Designing a minibinder against a DUF3135 domain-containing protein

Target sequence: MPFKPPLTLEDLHEIQQRPPSAENTRRLLWEIKRMRSLLLRLDQVSCDLRRPSGLMGDIYDELMQHISAEPCVVERKEWTAEILEAPYKLRKGMGPR

Starting binder sequence: GFRIELDPTFKRKGKDLEAKVRLYLLDEKGEVVAEREAIEIDEVPEEKEELYKEMIREFAKEVARRANRLVKQGKLKDALEYVKTNFFQ

Co-folded model of the target and the binder:
């Protein structure tokens, strides 16, 4: 789905200062979806990223480990695997491609 | 080889417009070997309904086009992940 504009800190403060509403809940859910999509894109391109040297490399390793454990990343991996396995399981005598 | 199709359909629910996007994975014979569905609901004023539908249709066409480019390169897994990232969160 096309993403909505990012919420600013001012937008978040406005939401926080008002009683909960269905409208604001939808705004926050769309913001979360947008952020999840950025994490998914980062994970997808991560194999092409260069690990920094020294201490920053250790921080990089920890970050990549956290990203790979994100529910959206795990869910995408499972979703993709289910689709890829179904075609092979439906074709007798064929292994994975 | 394989081909990916994305098919958005819409249903008005009062102030809300429900968008259903169906993913079809087709084999080389044109048979559907996998299907997935995502549903999103958003408030869309009636005067903006057709513009919103066209925006979603055009986005789906572009996502499918890019995904199929990856499929032609032998990168089916990457293509499916790209679709998931853009429609099936």
């Amino acid at each position: 789905m096309p993403f909505k504009p990012p919420l600013t800190l001012e937008d978040l403060h406005e939401i926080q200062q008002r009683p909960p509403s269905a409208e604001n809940t939808r705004r926050l859910l769309w913001e979360i979806k947008r952020m999840r999509s950025l994490l998914l894109r980062l994970d997808q391109v991560s194999c092409d990223l260069r690990r920094p040297s020294g201490l920053m490399g250790d921080i990089y390793d920890e970050l990549m480990q956290h990203i790979s454990a994100e529910p959206c990343v795990v869910e995408r991996k499972e979703w993709t695997a289910e689709i890829l396995e179904a075609p092979y399981k439906l074709r007798k005598g064929m292994g994975p491609r | 080889g394989f081909r990916i199709e994305l098919d958005p359909t819409f249903k008005r629910k009062g102030k809300d417009l429900e968008a259903k996007v169906r993913l079809y994975l087709l084999d080389e014979k044109g048979e559907v070997v996998a299907e997935r569905e995502a549903i999103e609901i958003d408030e869309v004023p009636e005067e903006k309904e057709e513009l919103y539908k066209e925006m979603i249709r055009e986005f789906a066409k572009e996502v499918a086009r890019r995904a199929n480019r990856l499929v032609k390169q032998g990168k089916l897994k990457d293509a499916l992940e790209y679709v998931k990232t853009n429609f099936f969160q």

Every structure and outcome here reflects a computer's prediction of the interface, and none comes from a laboratory measurement.

The first candidate puts lysine in place of the binder's Glu40 and leucine in place of its Phe59. Both original residues touch target Met1, while Glu40 also forms a salt bridge with target Lys33 and Phe59 rests on target Pro2. Predicted affinity is lower. Lys40 finds no lasting partner and Leu59 keeps only Met1, so either the charge reversal or the smaller side chain could be responsible. The starting design remains the template, the best design so far, on which the next candidate is built.

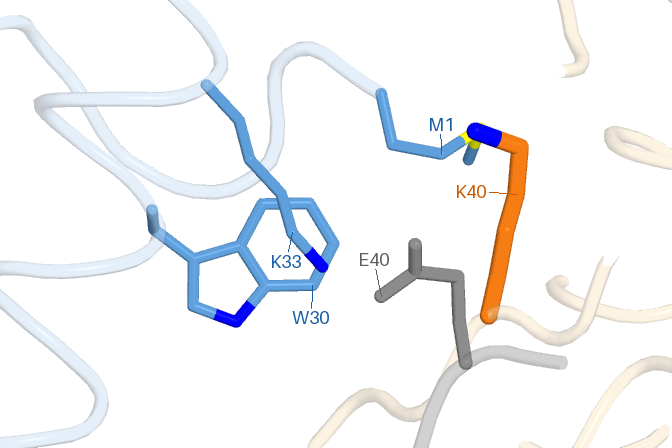
Lysine (orange) in place of binder Glu40 (gray), with target Met1, Trp30 and Lys33 (blue). The close-ups each come from a single predicted structure, whose polar contacts are dashed; a bond that most other predictions lack is treated as absent in the text.

Next come proline in place of Glu43, tyrosine in place of Lys84 and serine in place of Thr85. Glu43 grazes target Arg26, Lys84 lies against target Arg76 and Trp79, and Thr85 contacts target Ser37, Leu40, Arg41 and Arg76. Together the mutations are predicted to improve binding, and all enter the template. Tyr84 adds target Leu40 to the lysine's partners, Ser85 keeps Ser37 and Leu40, and Pro43 still only grazes Arg26. An aromatic ring plausibly suits this partly hydrophobic patch, though this candidate cannot separate the three effects.

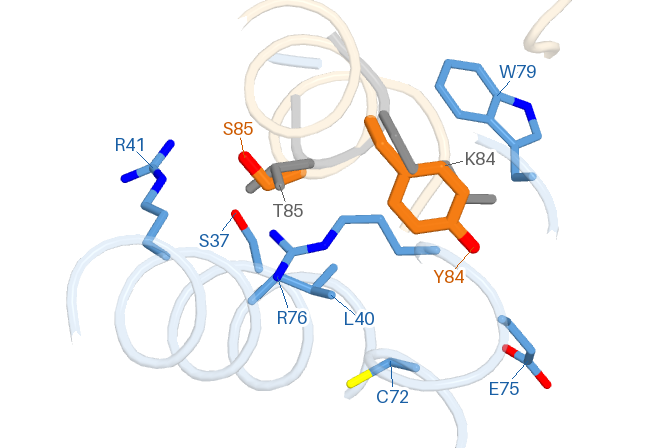
Serine in place of binder Thr85 and tyrosine in place of Lys84, with target residues including Ser37, Leu40, Arg76 and Trp79.

The third candidate has threonine in place of Ile56, a residue of the binder's first helix that touches target Met1 and Pro2. Predicted binding is stronger, and the threonine is kept. It still lies against Met1 and now hydrogen bonds to that residue's backbone, while binder Val21 also reaches Met1. A small polar side chain probably helps anchor the beginning of the target chain.

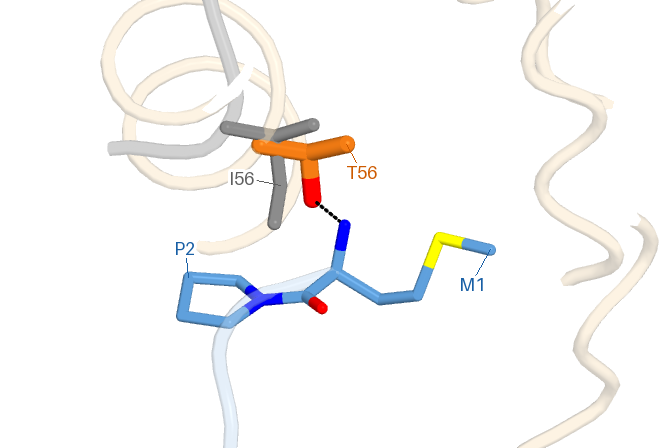
Threonine in place of binder Ile56, beside target Met1 and Pro2.

Aspartate then goes in place of Glu31, a binder loop residue with no persistent target contact. Predicted affinity is about the same, and the template stands. The aspartate has no partner either, so shortening this side chain seems to matter little.

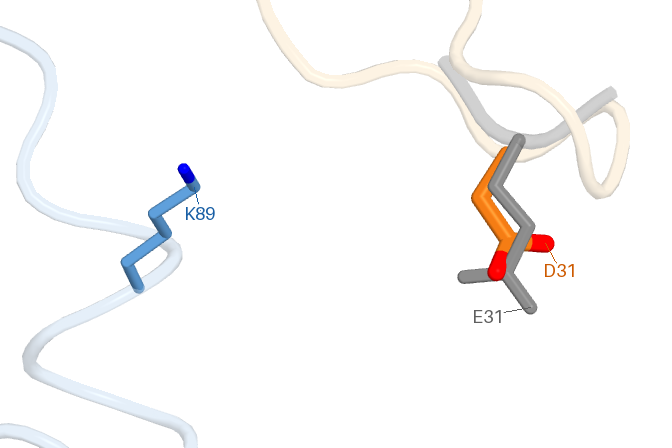
Aspartate in place of binder Glu31, shown with target Lys89.

The next candidate combines glutamate in place of Asp27, tryptophan in place of Met55 and glutamate in place of Asp78. In the template, Asp27 has no regular partner, Met55 touches target Pro2, and Asp78 makes a backbone hydrogen bond with target Gln44. The combination is predicted to impair binding and is dropped. Each new residue behaves much like the old one. Binder Pro43 loses its packing against target Arg26, but polar contacts appear elsewhere, and no clear explanation emerges.

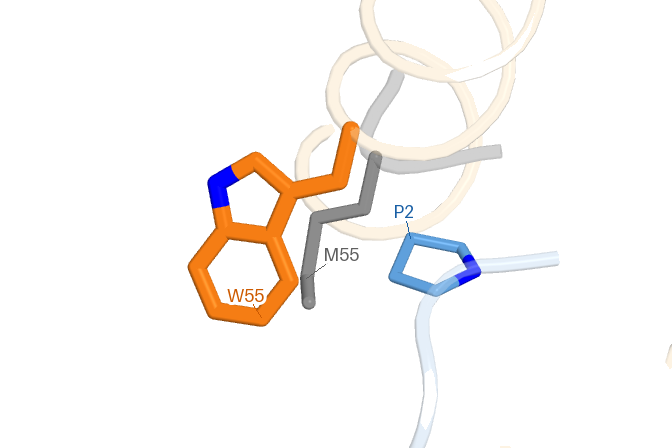
Tryptophan in place of binder Met55, next to target Pro2.

Now methionine is tried in place of Asn86, which sits in the binder's second helix and only brushes target Phe3. Predicted affinity is higher, so this becomes the template. Met86 nestles against target Phe3 and Arg41, and binder Phe59 also gains contact with Phe3. The longer, nonpolar side chain likely helps bury the target's aromatic ring.

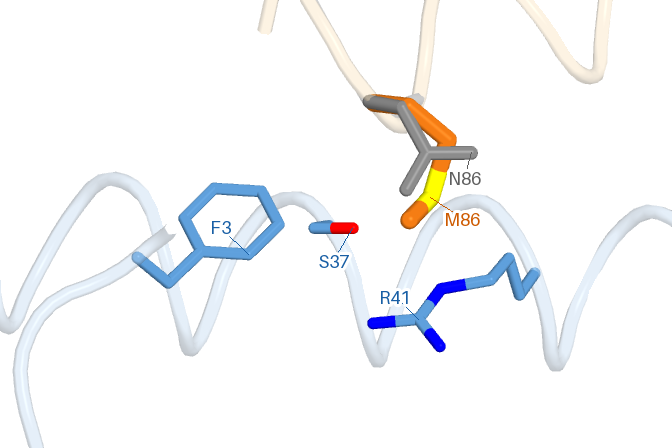
Methionine in place of binder Asn86, with target Phe3, Ser37 and Arg41.

One position earlier, leucine goes in place of Ser85, which touches target Leu40 and makes a backbone hydrogen bond with target Ser37. Predicted binding is much weaker, and serine stays. Leu85 contacts Leu40 and Arg41, but the bond to Ser37 disappears, as do the contacts of binder Asp42 with target Trp30 and of binder Phe59 with target Phe3. Serine and threonine both make the Ser37 bond, which suggests that leucine is too bulky here and shifts the binder.

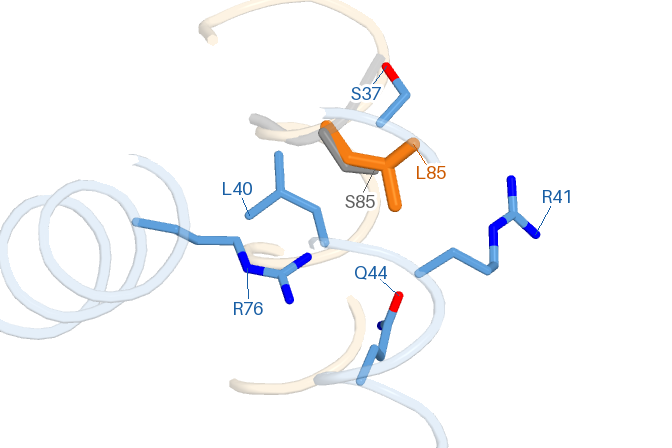
Leucine in place of binder Ser85, with target Ser37, Leu40, Arg41, Gln44 and Arg76.

The eighth candidate puts isoleucine in place of Leu76, which rests on target Leu84. Predicted affinity is essentially unchanged, and the template keeps its leucine. Ile76 only skims Leu84, so close packing here appears to contribute little.

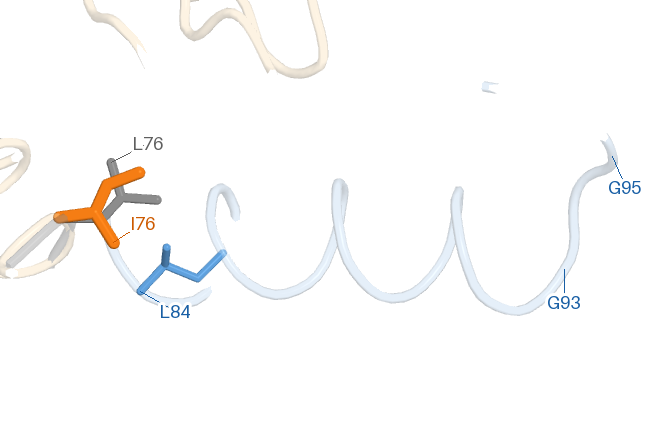
Isoleucine in place of binder Leu76, near target Leu84, Gly93 and Gly95.

Lysine then returns in place of Tyr84, whose ring lies against target Leu40, Arg76 and Trp79. This is predicted to impair binding severely, and tyrosine is retained. Lys84 keeps Arg76 and Trp79 but misses Leu40, and farther away binder Thr56 loses its hydrogen bond to target Met1. This single reversal isolates the value of the tyrosine, which probably fills the patch better and avoids placing a positive charge beside Arg76.

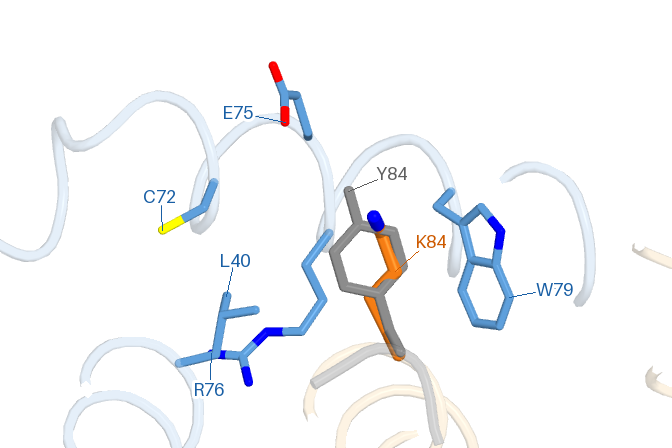
Lysine in place of binder Tyr84, with target residues including Leu40, Arg76 and Trp79.

The following candidate has glutamate in place of Asp42 and histidine in place of Glu81. Asp42, on the binder's third strand, touches and hydrogen bonds to target Trp30, while Glu81 lies against target Arg76 and Thr80. Predicted binding is stronger, and both mutations are carried forward. Glu42 keeps the Trp30 contacts and adds a salt bridge to target Lys4. His81 hydrogen bonds to target Arg76 and the backbone of Leu40, and packs against Asp43, Gln44 and Arg76. Either the longer acid or the polar ring could account for the gain.

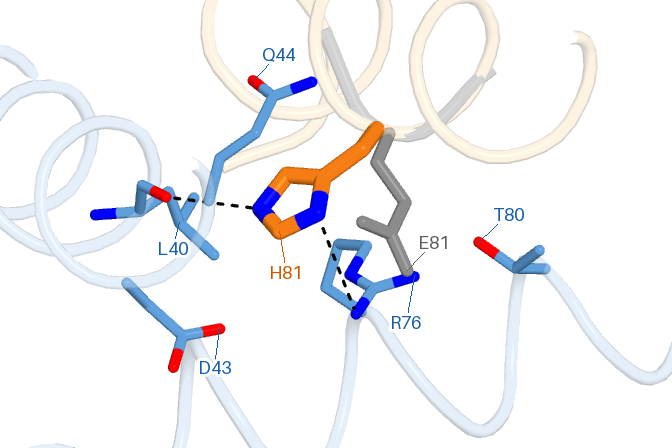
Histidine in place of binder Glu81, among target Leu40, Asp43, Gln44, Arg76 and Thr80.

Three aromatic mutations follow: tyrosine in place of Phe2, tryptophan in place of Glu40 and tryptophan in place of Phe87. Phe2 grazes target Met94, Glu40 touches target Met1 and Trp30 and pairs with Lys33, and Phe87 rests on target Met1. Predicted affinity is lower, so none is kept. Trp40 touches the same residues but cannot form the salt bridge, Trp87 hardly reaches Met1, and Tyr2 only brushes target Arg91. The lost charge pair and the looser hold on Met1 are both plausible causes.

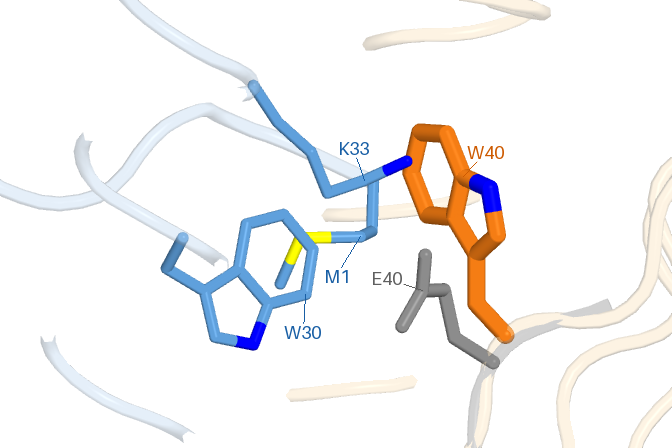
Tryptophan in place of binder Glu40, with target Met1, Trp30 and Lys33.

Proline is next put in place of the binder's Lys77, which touches target Leu84 and Arg97 and hydrogen bonds to the backbones of target Gly95 and Arg97. Predicted binding holds about steady, and the template is unchanged. Pro77 keeps only Leu84, suggesting that these bonds to the target's possibly flexible tail add little.

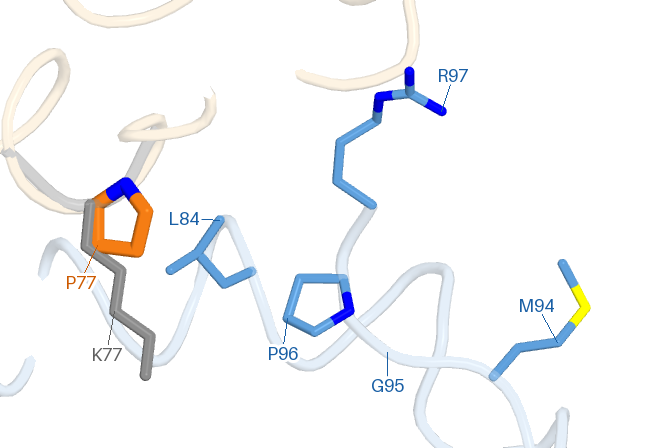
Proline in place of binder Lys77, with target Leu84 and the stretch from Met94 to Arg97.

Another candidate puts isoleucine in place of the binder's Arg36, arginine in place of Glu42 and phenylalanine in place of His81. Arg36 lies on target Trp79 and Ile83, Glu42 engages target Lys4 and Trp30, and His81 bonds to target Leu40 and Arg76. Predicted affinity is far lower, and the set is discarded. Ile36 preserves the old packing, but Arg42 brings a positive charge close to Lys4, and Phe81 packs without hydrogen bonding. Repulsion and lost polar contacts may both contribute.

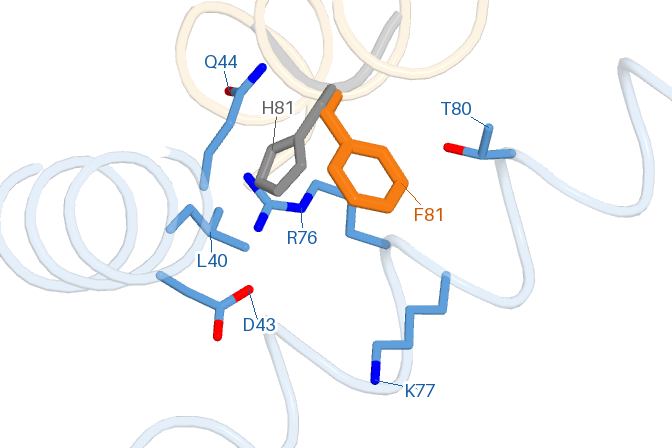
Phenylalanine in place of binder His81, with target residues including Leu40, Gln44, Arg76 and Thr80.

Glycine now goes in place of Glu42, the partner of target Lys4 and Trp30, along with isoleucine in place of Phe88, which touches target Trp79. Predicted binding is much weaker, and the template stands. Ile88 still meets Trp79, whereas Gly42 loses both partners and merely skims target Arg26. Removing the acid is a likely cause, although glycine may also loosen the strand and the loss of the Phe88 ring could matter too.

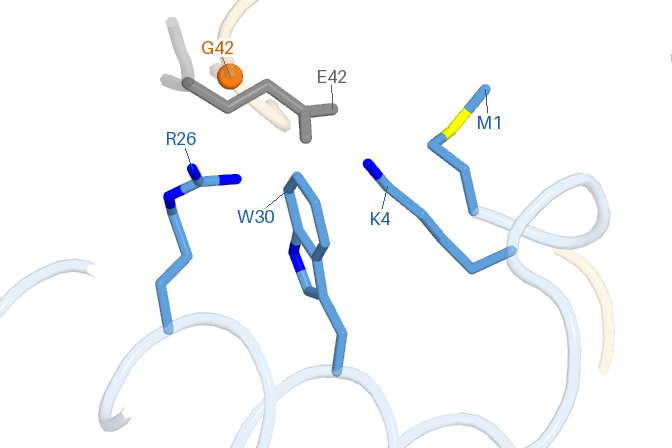
Glycine in place of binder Glu42, with target Met1, Lys4, Arg26 and Trp30.

The next pair is isoleucine in place of Val21 and tyrosine in place of Thr56. Both original residues touch target Met1, and Thr56 also hydrogen bonds to its backbone. The pair is predicted to impair binding and is not adopted. Ile21 loses steady contact, Tyr56 touches Met1 without the hydrogen bond, and binder Met55 comes away from target Pro2. Larger side chains may crowd the space around Met1.

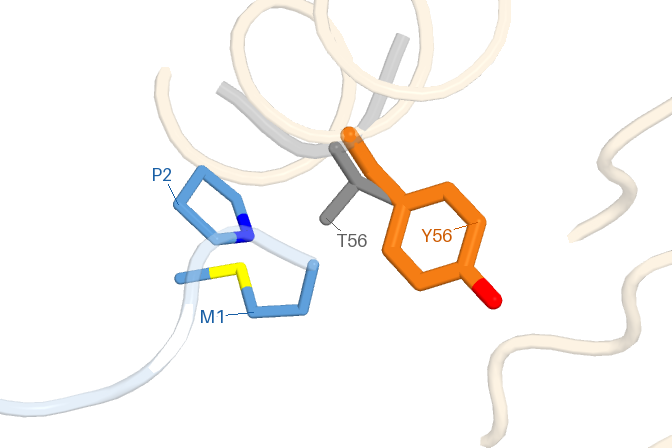
Tyrosine in place of binder Thr56, beside target Met1 and Pro2.

Isoleucine is tried again in place of Leu76, which still rests on target Leu84 in the current template. Predicted affinity is about level, and leucine stays. Ile76 only grazes target Met94 and Arg97, again suggesting a peripheral position.

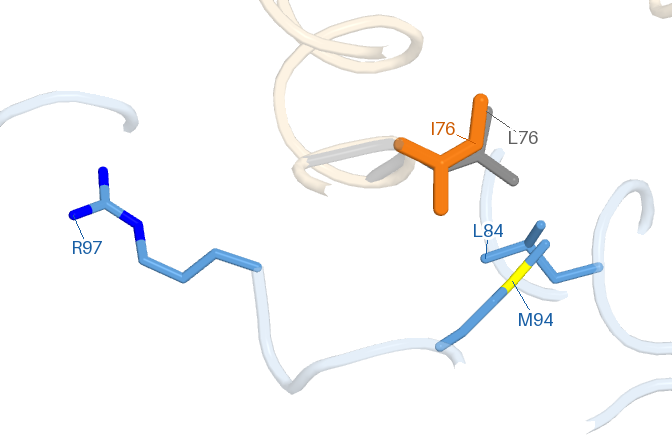
Isoleucine in place of binder Leu76, with target Leu84, Met94 and Arg97.

The best design overall is therefore the tenth candidate, which carries Glu42, Pro43, Thr56, His81, Tyr84, Ser85 and Met86. Its interface is modelled with confidence, and its predicted binding is much stronger than that of the starting design.

Final binder sequence: GFRIELDPTFKRKGKDLEAKVRLYLLDEKGEVVAEREAIEIEPVPEEKEELYKEMTREFAKEVARRANRLVKQGKLKDALHYVYSMFFQ

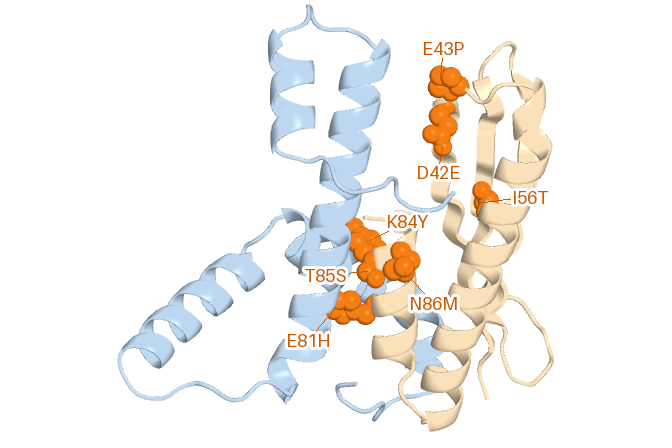
The whole final complex, with the target in pale blue, the binder in pale orange and the side chains that differ from the start as orange spheres.

For this target, the predictions favor a close wrap around the beginning of its chain: a small hydrogen-bonding threonine at binder position 56 for target Met1, and a flexible, nonpolar methionine at 86 for target Phe3. Against the target's helices, they favor tyrosine at binder position 84, spanning target Leu40, Arg76 and Trp79, with a small residue at 85 beside target Ser37. They also lean toward acids at binder positions 40 and 42, facing target Lys33 and Lys4, and a polar ring at 81, although those positions were only changed alongside others.

The predictions disfavor leucine at binder position 85 and lysine at 84. With less certainty, they argue against positive charges facing the target's lysines and against bulkier side chains around target Met1. The substitutions tried at binder positions 31, 76 and 77 make little predicted difference.